How do you hold on to a protein surface where a few greasy side chains sit among charges and amides? That is the problem at this site on an ATPase from Acidithiobacillus. Its helices present leucine, isoleucine and alanine alongside glutamate, asparagine and glutamine, so a binder has to cover the nonpolar parts without stranding polar groups that would otherwise be bonded to water.

The target sequence: MTRDPWHYPRTDLADQYLKTLDIGLIKSLALFAQRRMGKTEFLRKDLVPAAEQAGYITIYVSLWESREDPEAVLLDAIQKAAEGEGYIPDIRRRLGRPGSKIGVGANAGTVGAQASWEQGTAEASNRMLDLRQWMNTLAQKKKPTLLLVDEIQSLADEKRYGALVAALRSALDKHGDQIKAVFTGSSSEGLQRMFQKEKAPLFQFSHQIPFPQMGPEFVWHMLRAFTNATQRQLNEAEAWQAFIDLALVPEHFRLMMANMIQLGSTDIATALREVKTAIQESAEYPSRWAELTPIDQAVLGIIVEGQKPYAQESRELIAQRMEIAAKGVTSGVIQRSITRMCTKGVIATTGNREYLVEDRAFAAWIEQAVLHN

The starting design, a 67-residue helical minibinder: MSEQEEKAFEFGRRRYPGISDELIRRLVAKTYEYTKIFYPEDTDESYLLLLAFAISYVNQELERRAR

Here is the predicted structure of the unmutated complex.
């Protein structure tokens, strides 16, 4: 295959996820993966092809890439899959006649406030009716369907998308033998709102499954691709250490490779330093750090160091670093700091009062540039 | 000049005070053209690529002058 030699295939992982769905006890998976960790590439280049090879009709939707309306993107993808697999009976095309469309929902003109409200309500009902009918069409096909919704937290606004999510859940519940789903997200707060809180619209709907980090095999693959492209070789141990220094972020390692290729270089140490400077400047890490309050900085430092922020030892260390009395660092102070940082998307909970930094490269920068000395 | 080019230029002036403004402008403009091969629209990804290439070109120039 000569399509993309820089893609690191994880076909064993894709087969594992499909096997989990094929057993029939689990009809939907939910994946959390921090941004830039290779999730979207895996879905598109490994999981979709593997599902197609296994006989699935696949529907891939990226809600993050929608700048206007994630609902429209989702509905369009489902419509195209239902209609693209065969002839749609005329009765379904006539749902908007007189006054319905085949999956097209743009209203013409402007009307008064009450009329606008009534027109908007009717349009929303028609879209949900259309969604149910498209899902019924997919469920009647000979092949099973795999619906992959990347960045599902884009639908977390219950006021705007609650009806859509409820209709989607209902259809997936009804057709769970024929339509399987994979939901993914990169926002811990958003995923909690969708899946984990008791009132979440998808509460207990999906099986949570881990998405593993890249390991040395990713680096070896990238080095082979580098050698094939340049006829030059890089030291494996040095490249692996560079990937570690880049916090195991595959996109940043690819950037280092691209920079070296552009310049005709094999000097990993220089390329690593240059890429880290670009990442720091692009993401504005020093400014993001400086915007945190002193207590947030101290608590975040504890989390970066892998320590539990509520532990007595951690509270004493926070007080020491802030040069205040230990009794001034209460559990309430720490809880308010954690809540603030979770709301801002700086950290994510993994449960049981455990936390991680959502931006792994930011955590690495804090450890190396701020905490290291 | 695009917004990203202006940001990269100001970064270059701050980071490399020994390099003339004219050279920094040329390097930024050249690398910006290269990033448009990969990212036709200005995005966060295109800015990261712009900075990485521009930093590398400036460092090559500084090494050349040291010889």
């Amino acid at each position: 295959m000569t399509r993309d030699p820089w893609h690191y295939p994880r076909t064993d992982l894709a087969d594992q996820y499909l096997k989990t769905l094929d057993i029939g006890l689990i009809k939907s998976l939910a994946l959390f993966a921090q941004r830039r960790m290779g999730k979207t590439e895996f879905l598109r280049k490994d999981l979709v092809p593997a599902a197609e090879q296994a006989g699935y009709i696949t529907i891939y939707v990226s809600l993050w890439e929608s700048r206007e309306d994630p609902e429209a993107v989702l509905l369009d993808a489902i419509q195209k899959a239902a209609e693209g697999e065969g002839y749609i009976p005329d009765i379904r095309r006539r749902l908007g006649r007189p006054g319905s469309k085949i999956g097209v929902g743009a209203n013409a003109g402007t009307v008064g406030a009450q009329a606008s409200w009534e027109q908007g309500t009717a349009e929303a009902s028609n879209r949900m009716l259309d969604l149910r009918q498209w899902m019924n069409t997919l469920a009647q096909k000979k092949k099973p369907t795999l619906l992959l919704v990347d960045e599902i937290q884009s639908l977390a606004d219950e006021k705007r998308y609650g009806a859509l999510v409820a209709a989607l859940r209902s259809a997936l519940d009804k057709h769970g033998d024929q339509i399987k789903a994979v939901f993914t997200g990169s926002s811990s707060e958003g995923l909690q709102r969708m899946f984990q809180k008791e009132k979440a619209p998808l509460f207990q709907f999906s099986h949570q499954i881990p998405f593993p980090q890249m390991g040395p095999e990713f680096v070896w693959h990238m080095l082979r691709a580098f050698t094939n492209a340049t006829q030059r070789q890089l030291n494996e141990a040095e490249a692996w250490q560079a990937f570690i220094d880049l916090a195991l972020v595959p996109e940043h390692f690819r950037l280092m490779m691209a920079n070296m290729i552009q310049l005709g270089s094999t000097d990993i140490a220089t390329a690593l330093r240059e890429v880290k400077t670009a990442i720091q400047e692009s993401a504005e890490y020093p400014s993001r750090w400086a915007e945190l309050t002193p207590i947030d900085q101290a608590v975040l430092g504890i989390i970066v160091e892998g320590q539990k922020p509520y532990a007595q030892e951690s509270r004493e260390l926070i007080a020491q670093r802030m040069e205040i009395a230990a009794k001034g660092v209460t559990s309430g102070v720490i809880q308010r700091s954690i809540t603030r940082m979770c709301t801002k998307g700086v950290i994510a909970t993994t449960g049981n009062r455990e936390y991680l930094v959502e931006d792994r490269a930011f955590a690495a920068w804090i450890e190396q540039a701020v905490l290291h000395n | 000049m695009s917004e990203q080019e202006e940001k990269a230029f100001e970064f270059g002036r701050r980071r490399y005070p020994g390099i003339s403004d004219e050279l920094i402008r040329r390097l930024v403009a050249k690398t910006y053209e290269y990033t448009k091969i990969f990212y036709p629209e200005d995005t966060d990804e295109s800015y990261l690529l712009l900075l990485a290439f521009a930093i590398s070109y400036v460092n090559q120039e500084l090494e050349r002058r040291a010889r």

All structures and binding effects described here come from computation, not measurement. Each trial alters the baseline, meaning the best design so far, and is compared with it.

Trial 1 is Glu45Tyr, in the binder's third helix. Should it be adopted, the target is predicted to be held more weakly. Glu45 lies near the target's Glu251, so removing its negative charge looks attractive on paper. But the tyrosine variant cannot be placed reliably on the target, which leaves the cause of the loss open.

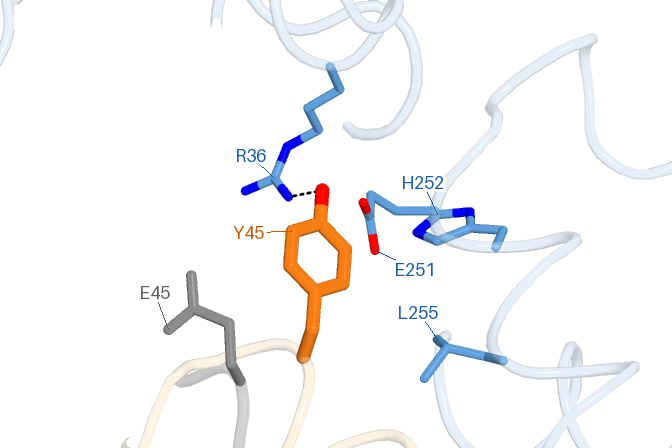
Glu45Tyr, with the old side chain in gray, the new one in orange, and target residues Arg36, Glu251, His252 and Leu255 in blue. Throughout, dashed lines are the polar contacts of just the one model drawn; the description keeps to bonds found in a majority of the models.

In trial 2, Phe53Ser renders the binder less potent in predicted binding. The phenylalanine, also in the third helix, rests against the target's Asn259 and Gln262. Serine offers much less surface to those amides, which may be why no dependable binding arrangement emerges in this design.

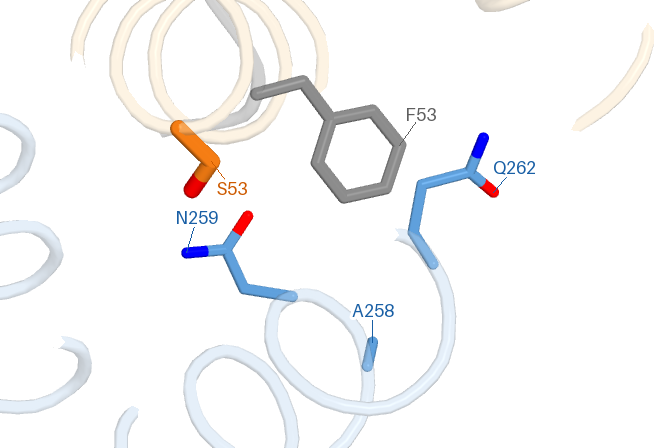
Phe53Ser laid onto the earlier design's pose, beside target residues Ala258, Asn259 and Gln262.

Trial 3 makes the first-helix change Lys7His, and what it does, basically, is reduce predicted binding. Lys7 only grazes the target's Glu284, and the variant's position on the target is uncertain. A mostly neutral histidine might give up some attraction to this acidic surface, but so faint a contact explains little.

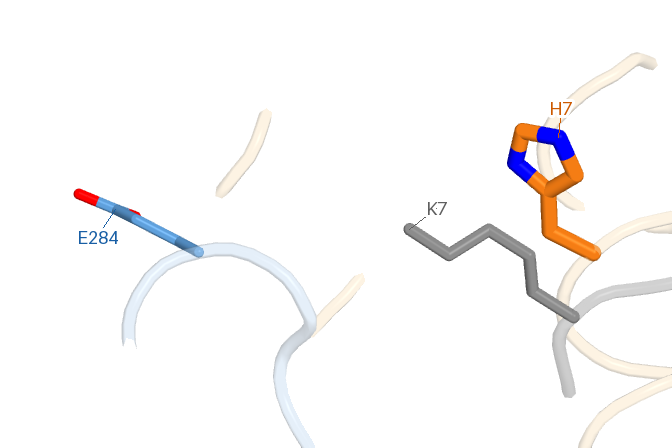
Lys7His and the target's Glu284.

In trial 4, the modelled interaction of the Leu48Ile variant gains a great deal of strength over the baseline. Both side chains reach from the third helix to the same target residues: Leu255, Ala278, Ile279 and Ser282. The differences appear elsewhere. The binder's Tyr34, Phe38 and Tyr39 now meet the target's Gln262, Ala258 and Leu255, respectively, while its Ala52 leaves Leu255. Isoleucine branches closer to the backbone, and that shape may let more of the binder settle against the target. This variant becomes the baseline.

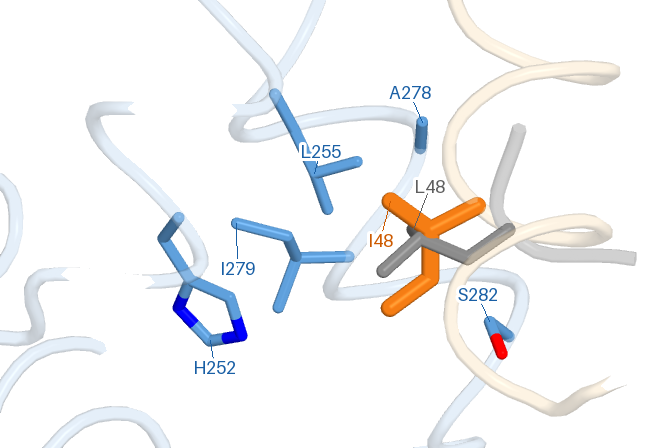
Leu48Ile among target residues His252, Leu255, Ala278, Ile279 and Ser282.

Trial 5 repeats Phe53Ser, now alongside Ile48, and what it produces is far weaker predicted binding. Once again, removing the ring that covers the target's Asn259 and Gln262 leaves no trustworthy model of the complex. Ile48 evidently does not make up for it.

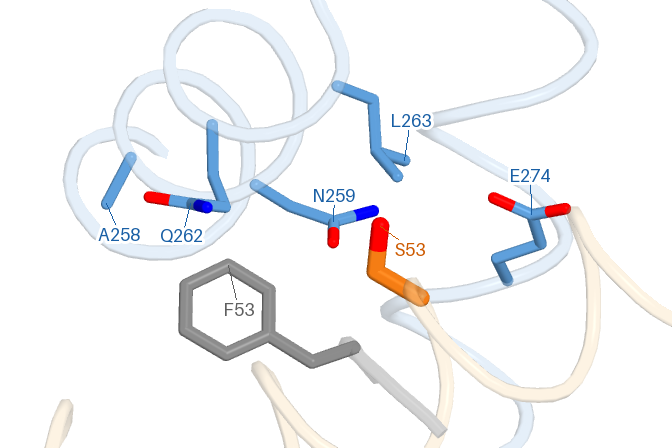
Phe53Ser overlaid on the earlier design's pose, with target residues Ala258, Asn259, Gln262, Leu263 and Glu274.

Trial 6 pairs Phe38Tyr with Gln60Val. Adopt both, and the expected hold on the target is much weaker. In the baseline, second-helix Phe38 leans on the target's Ala258, while third-helix Gln60 just brushes its Leu263. A hydroxyl may be unwelcome beside alanine, and valine is a poor helix former, but the variant has no reliable placement and neither change can be blamed separately.

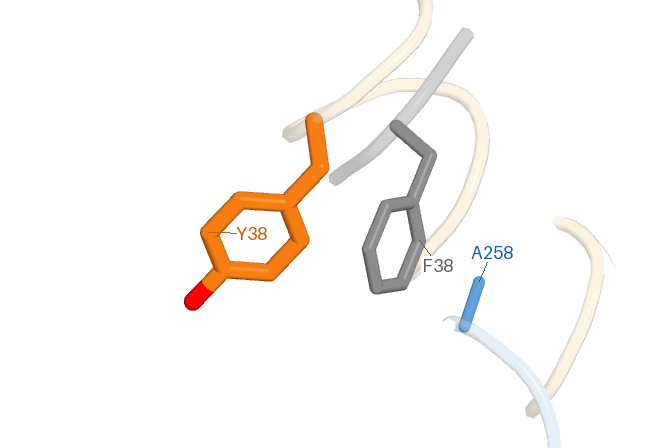
Phe38Tyr laid onto the earlier design's pose, next to the target's Ala258.

In trial 7, Thr31Ala and Asp44Glu together make the binder more potent in computed binding. Position 31, in the second helix, has no consistent target contact before or after. In the third helix, Asp44 forms a salt bridge with the target's Arg36, and the longer Glu44 reaches the target's Arg35 as well. That reach is a plausible contributor, though neither change is tested alone. Both are carried forward.

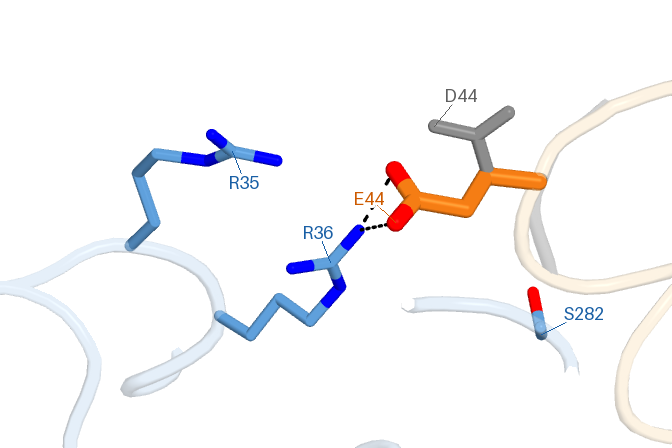
Asp44Glu with target residues Arg35, Arg36 and Ser282.

Trial 8 combines Tyr39Phe and Glu45Gly, which basically leave predicted binding about where it was. At binder loop position 39, the ring still touches the target's Leu255 but loses its hydrogen bond to Glu251. Glycine at 45 gives up a salt bridge to the target's Arg36 and most contact with Glu251, while also removing a like charge beside that glutamate. Losses and relief may cancel. The baseline stays.

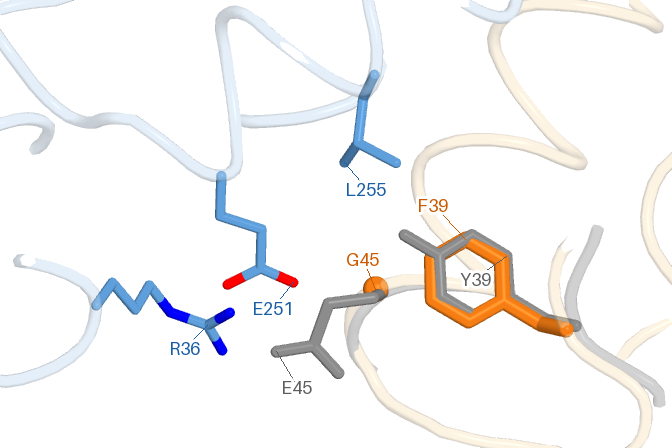
Glu45Gly and Tyr39Phe near target residues Arg36, Glu251 and Leu255.

With Tyr34Gly in trial 9, the computed interaction gains strength over the baseline. The second-helix tyrosine lies against the target's Gln262, which glycine scarcely reaches, but the binder's Leu49 picks up contact with the target's Leu255. Perhaps removing a bulky ring lets the neighboring helix sit better. Gly34 joins the baseline.

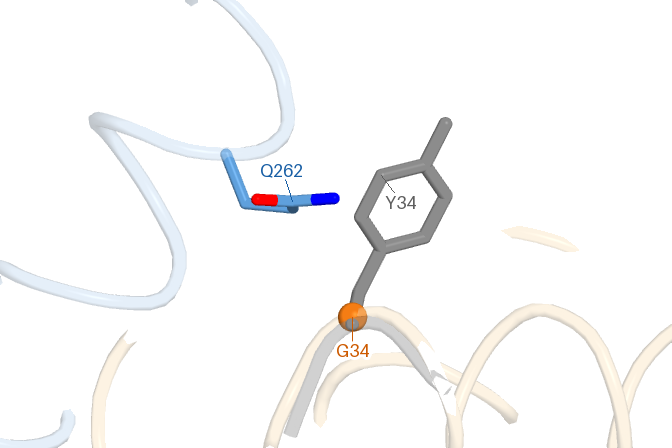
Tyr34Gly beside the target's Gln262.

What Arg15Thr produces in trial 10 is much weaker predicted binding. Arg15, in the first helix, has only a glancing contact with the target's Thr277, and threonine makes no lasting contact. That does not explain so large a drop. Lost positive charge or a less stable helix could contribute.

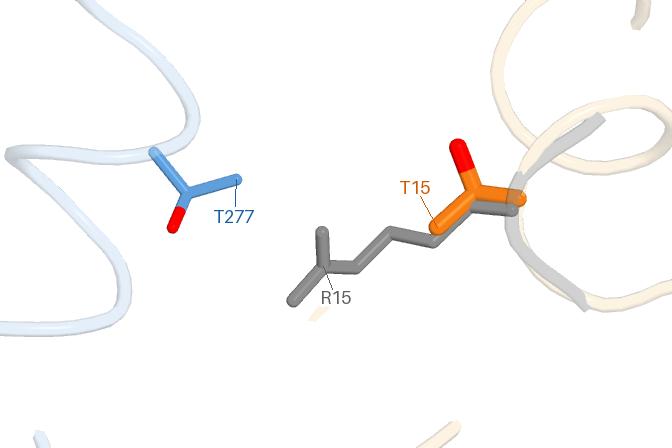
Arg15Thr and the target's Thr277.

Should trial 11's Leu51Phe be adopted, the target is expected to be held more loosely. Either residue at this third-helix position touches the target's Ala278, Glu281 and Ser282. The ring brings no new partners, and its flat, rigid shape may fit less comfortably than leucine does.

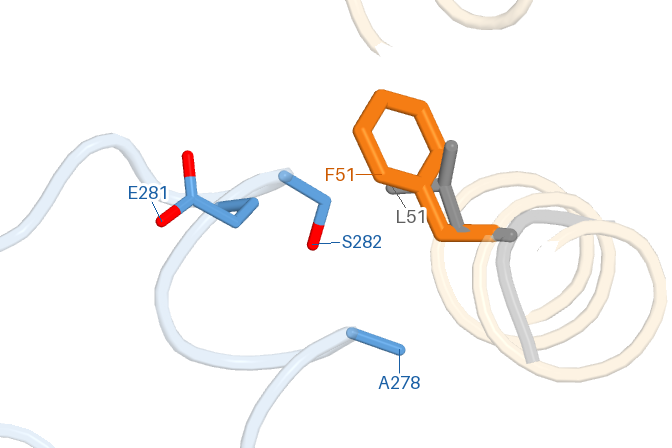
Leu51Phe facing target residues Ala278, Glu281 and Ser282.

In trial 12, Phe53Arg renders the design a less potent binder, as modelled. Arginine hydrogen-bonds to the target's Gln262 but gives up the ring's contact with Asn259. Other contacts reshuffle: Gln262 gains a hydrogen bond to the binder's Gly34 backbone and loses one to its Tyr57, while binder residues Leu49 and Ala52 part from the target's Leu255 and Val275. The new contacts apparently fail to repay the lost ones.

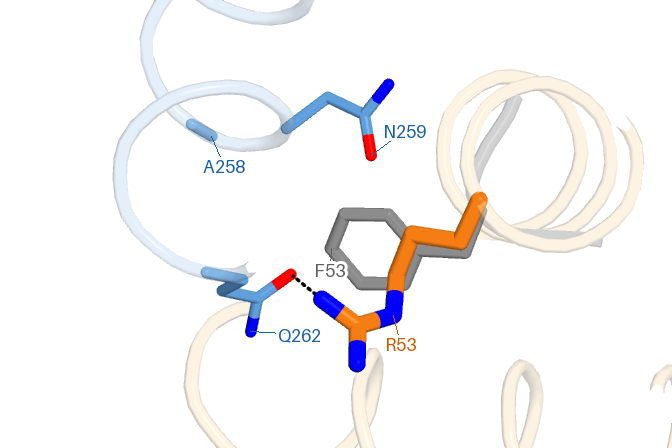
Phe53Arg with target residues Ala258, Asn259 and Gln262.

What Ile48Trp does in trial 13 is sharply reduce predicted binding. Isoleucine nestles against the target's nonpolar Leu255, Ala278 and Ile279. Tryptophan keeps only Leu255 of these, spreading instead to the target's Arg36, Glu251 and His252 and hydrogen-bonding to Ser282. It seems too big for the hydrophobic patch.

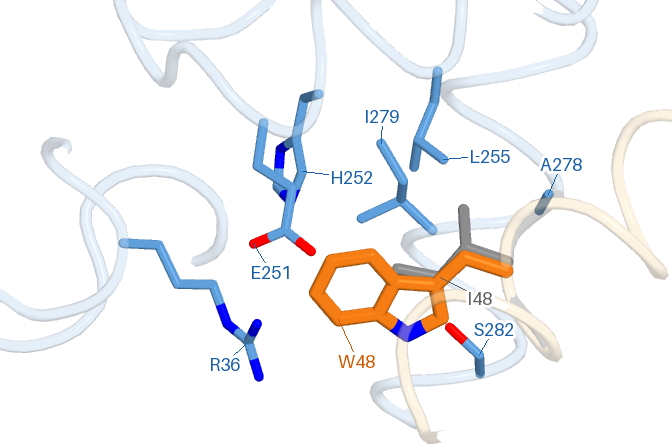
Ile48Trp amid target residues Arg36, Glu251, His252, Leu255, Ala278, Ile279 and Ser282.

Trial 14 brings Phe11Tyr and Ile48Ser, and the modelled interaction loses a great deal of strength against the baseline. Either ring at first-helix position 11 lies against the target's Glu281. Ser48, however, abandons the hydrophobic patch for a hydrogen bond to the target's Arg36. The binder shifts, its Phe38 meeting the target's Ile261 and its Tyr39 leaving Leu255. Lost nonpolar contact at 48 is the likelier cause, though this trial cannot separate the changes.

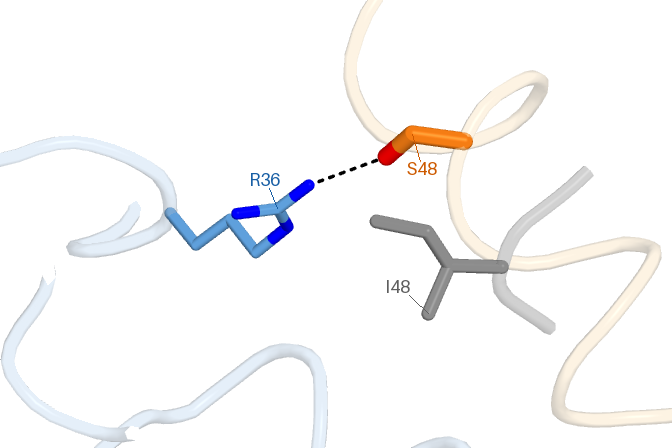
Ile48Ser and the target's Arg36, with the old binder laid onto the new pose.

Trial 15 combines Phe53Ser with Tyr57Arg, and the pair produces tighter predicted binding. Ser53 replaces the ring's contacts with a backbone hydrogen bond to the target's Asn259. One helical turn along, Arg57 keeps tyrosine's contact with the target's Leu263 but drops the hydrogen bond to Gln262. The binder's Leu49 moves from Leu255 to Asn259, and its Glu45 now touches Leu255.

Phe53Ser alone fares poorly in earlier baselines, so context appears to matter. Arg57 may supply that context, but so may intervening changes such as Tyr34Gly. Ser53 and Arg57 both enter the baseline.

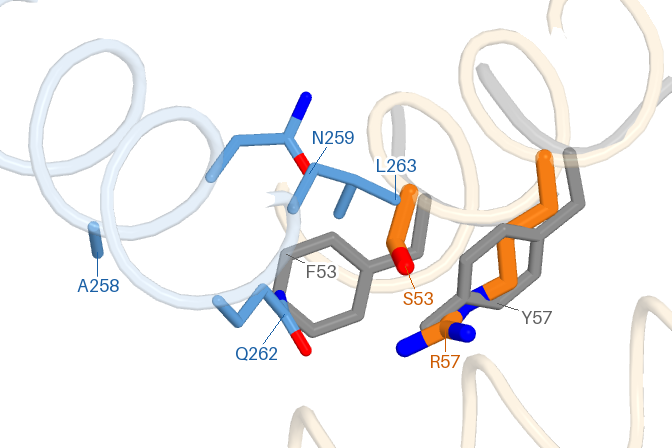
Phe53Ser and Tyr57Arg alongside target residues Ala258, Asn259, Gln262 and Leu263.

Trial 16 returns to Leu51Phe. If it is adopted here, the predicted hold on the target weakens. The ring keeps the target's Ala278 and Glu281 but loses Ser282. The binder also loses Arg14's salt bridge to Glu281 and Ile48's contact with Ala278, suggesting that extra bulk disturbs the neighbors.

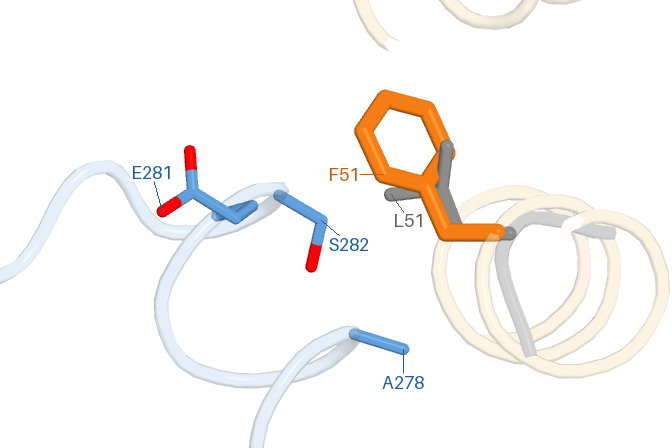
Leu51Phe with target residues Ala278, Glu281 and Ser282.

In trial 17, Phe11Tyr renders the binder neither appreciably more nor less potent in predicted binding. Both rings rest on the target's Glu281, and the hydroxyl adds no evident partner. This supports Ile48Ser as the damaging change in trial 14. The baseline keeps Phe11.

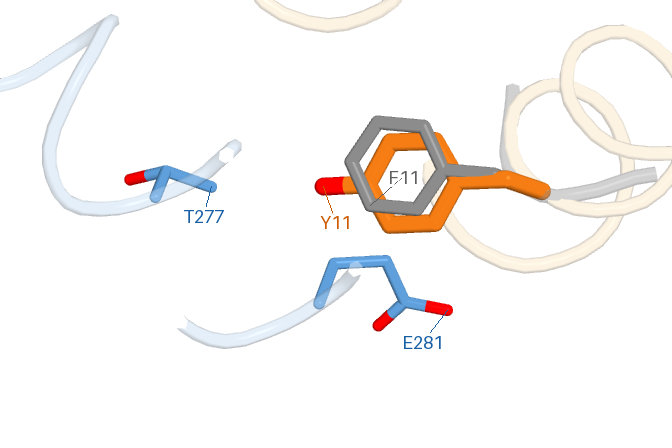
Phe11Tyr near target residues Thr277 and Glu281.

The best design overall comes from trial 15 and is predicted to bind far better than the start. It carries Thr31Ala, Tyr34Gly, Asp44Glu, Leu48Ile, Phe53Ser and Tyr57Arg.

Its sequence: MSEQEEKAFEFGRRRYPGISDELIRRLVAKAYEGTKIFYPEDTEESYILLLASAISRVNQELERRAR

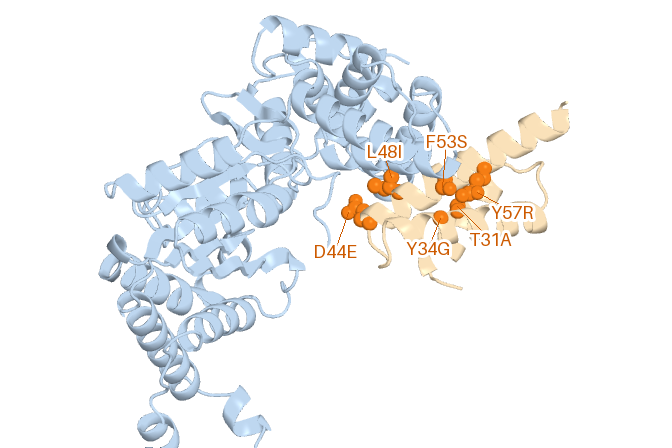
The whole final complex, with the target in pale blue, the binder in pale orange, and side chains that differ from the start as orange spheres.

So what does this target want? The predictions favor an interface carried by the binder's third helix, with medium-sized aliphatic side chains at its center: isoleucine at 48 against the target's Leu255, Ala278 and Ile279, and leucine at 51 beside it. Further along, the best design uses small polar residues, with Ser56, Asn59 and backbone contacts at 52 and 53 sharing the hydrogen bonding to the target's Asn259 and Glu274. Around the edge, binder Glu44 pairs with target Arg36 and binder Arg14 with target Glu281, while rings at 11, 38 and 39 add contact surface.

The predictions disfavor tryptophan and probably serine at 48, phenylalanine at 51, and the changes Lys7His, Arg15Thr and Glu45Tyr. They prefer glycine to tyrosine at 34. At 53 they prefer phenylalanine to either replacement tried alone, and favor serine only in the company of Arg57 and the other retained changes.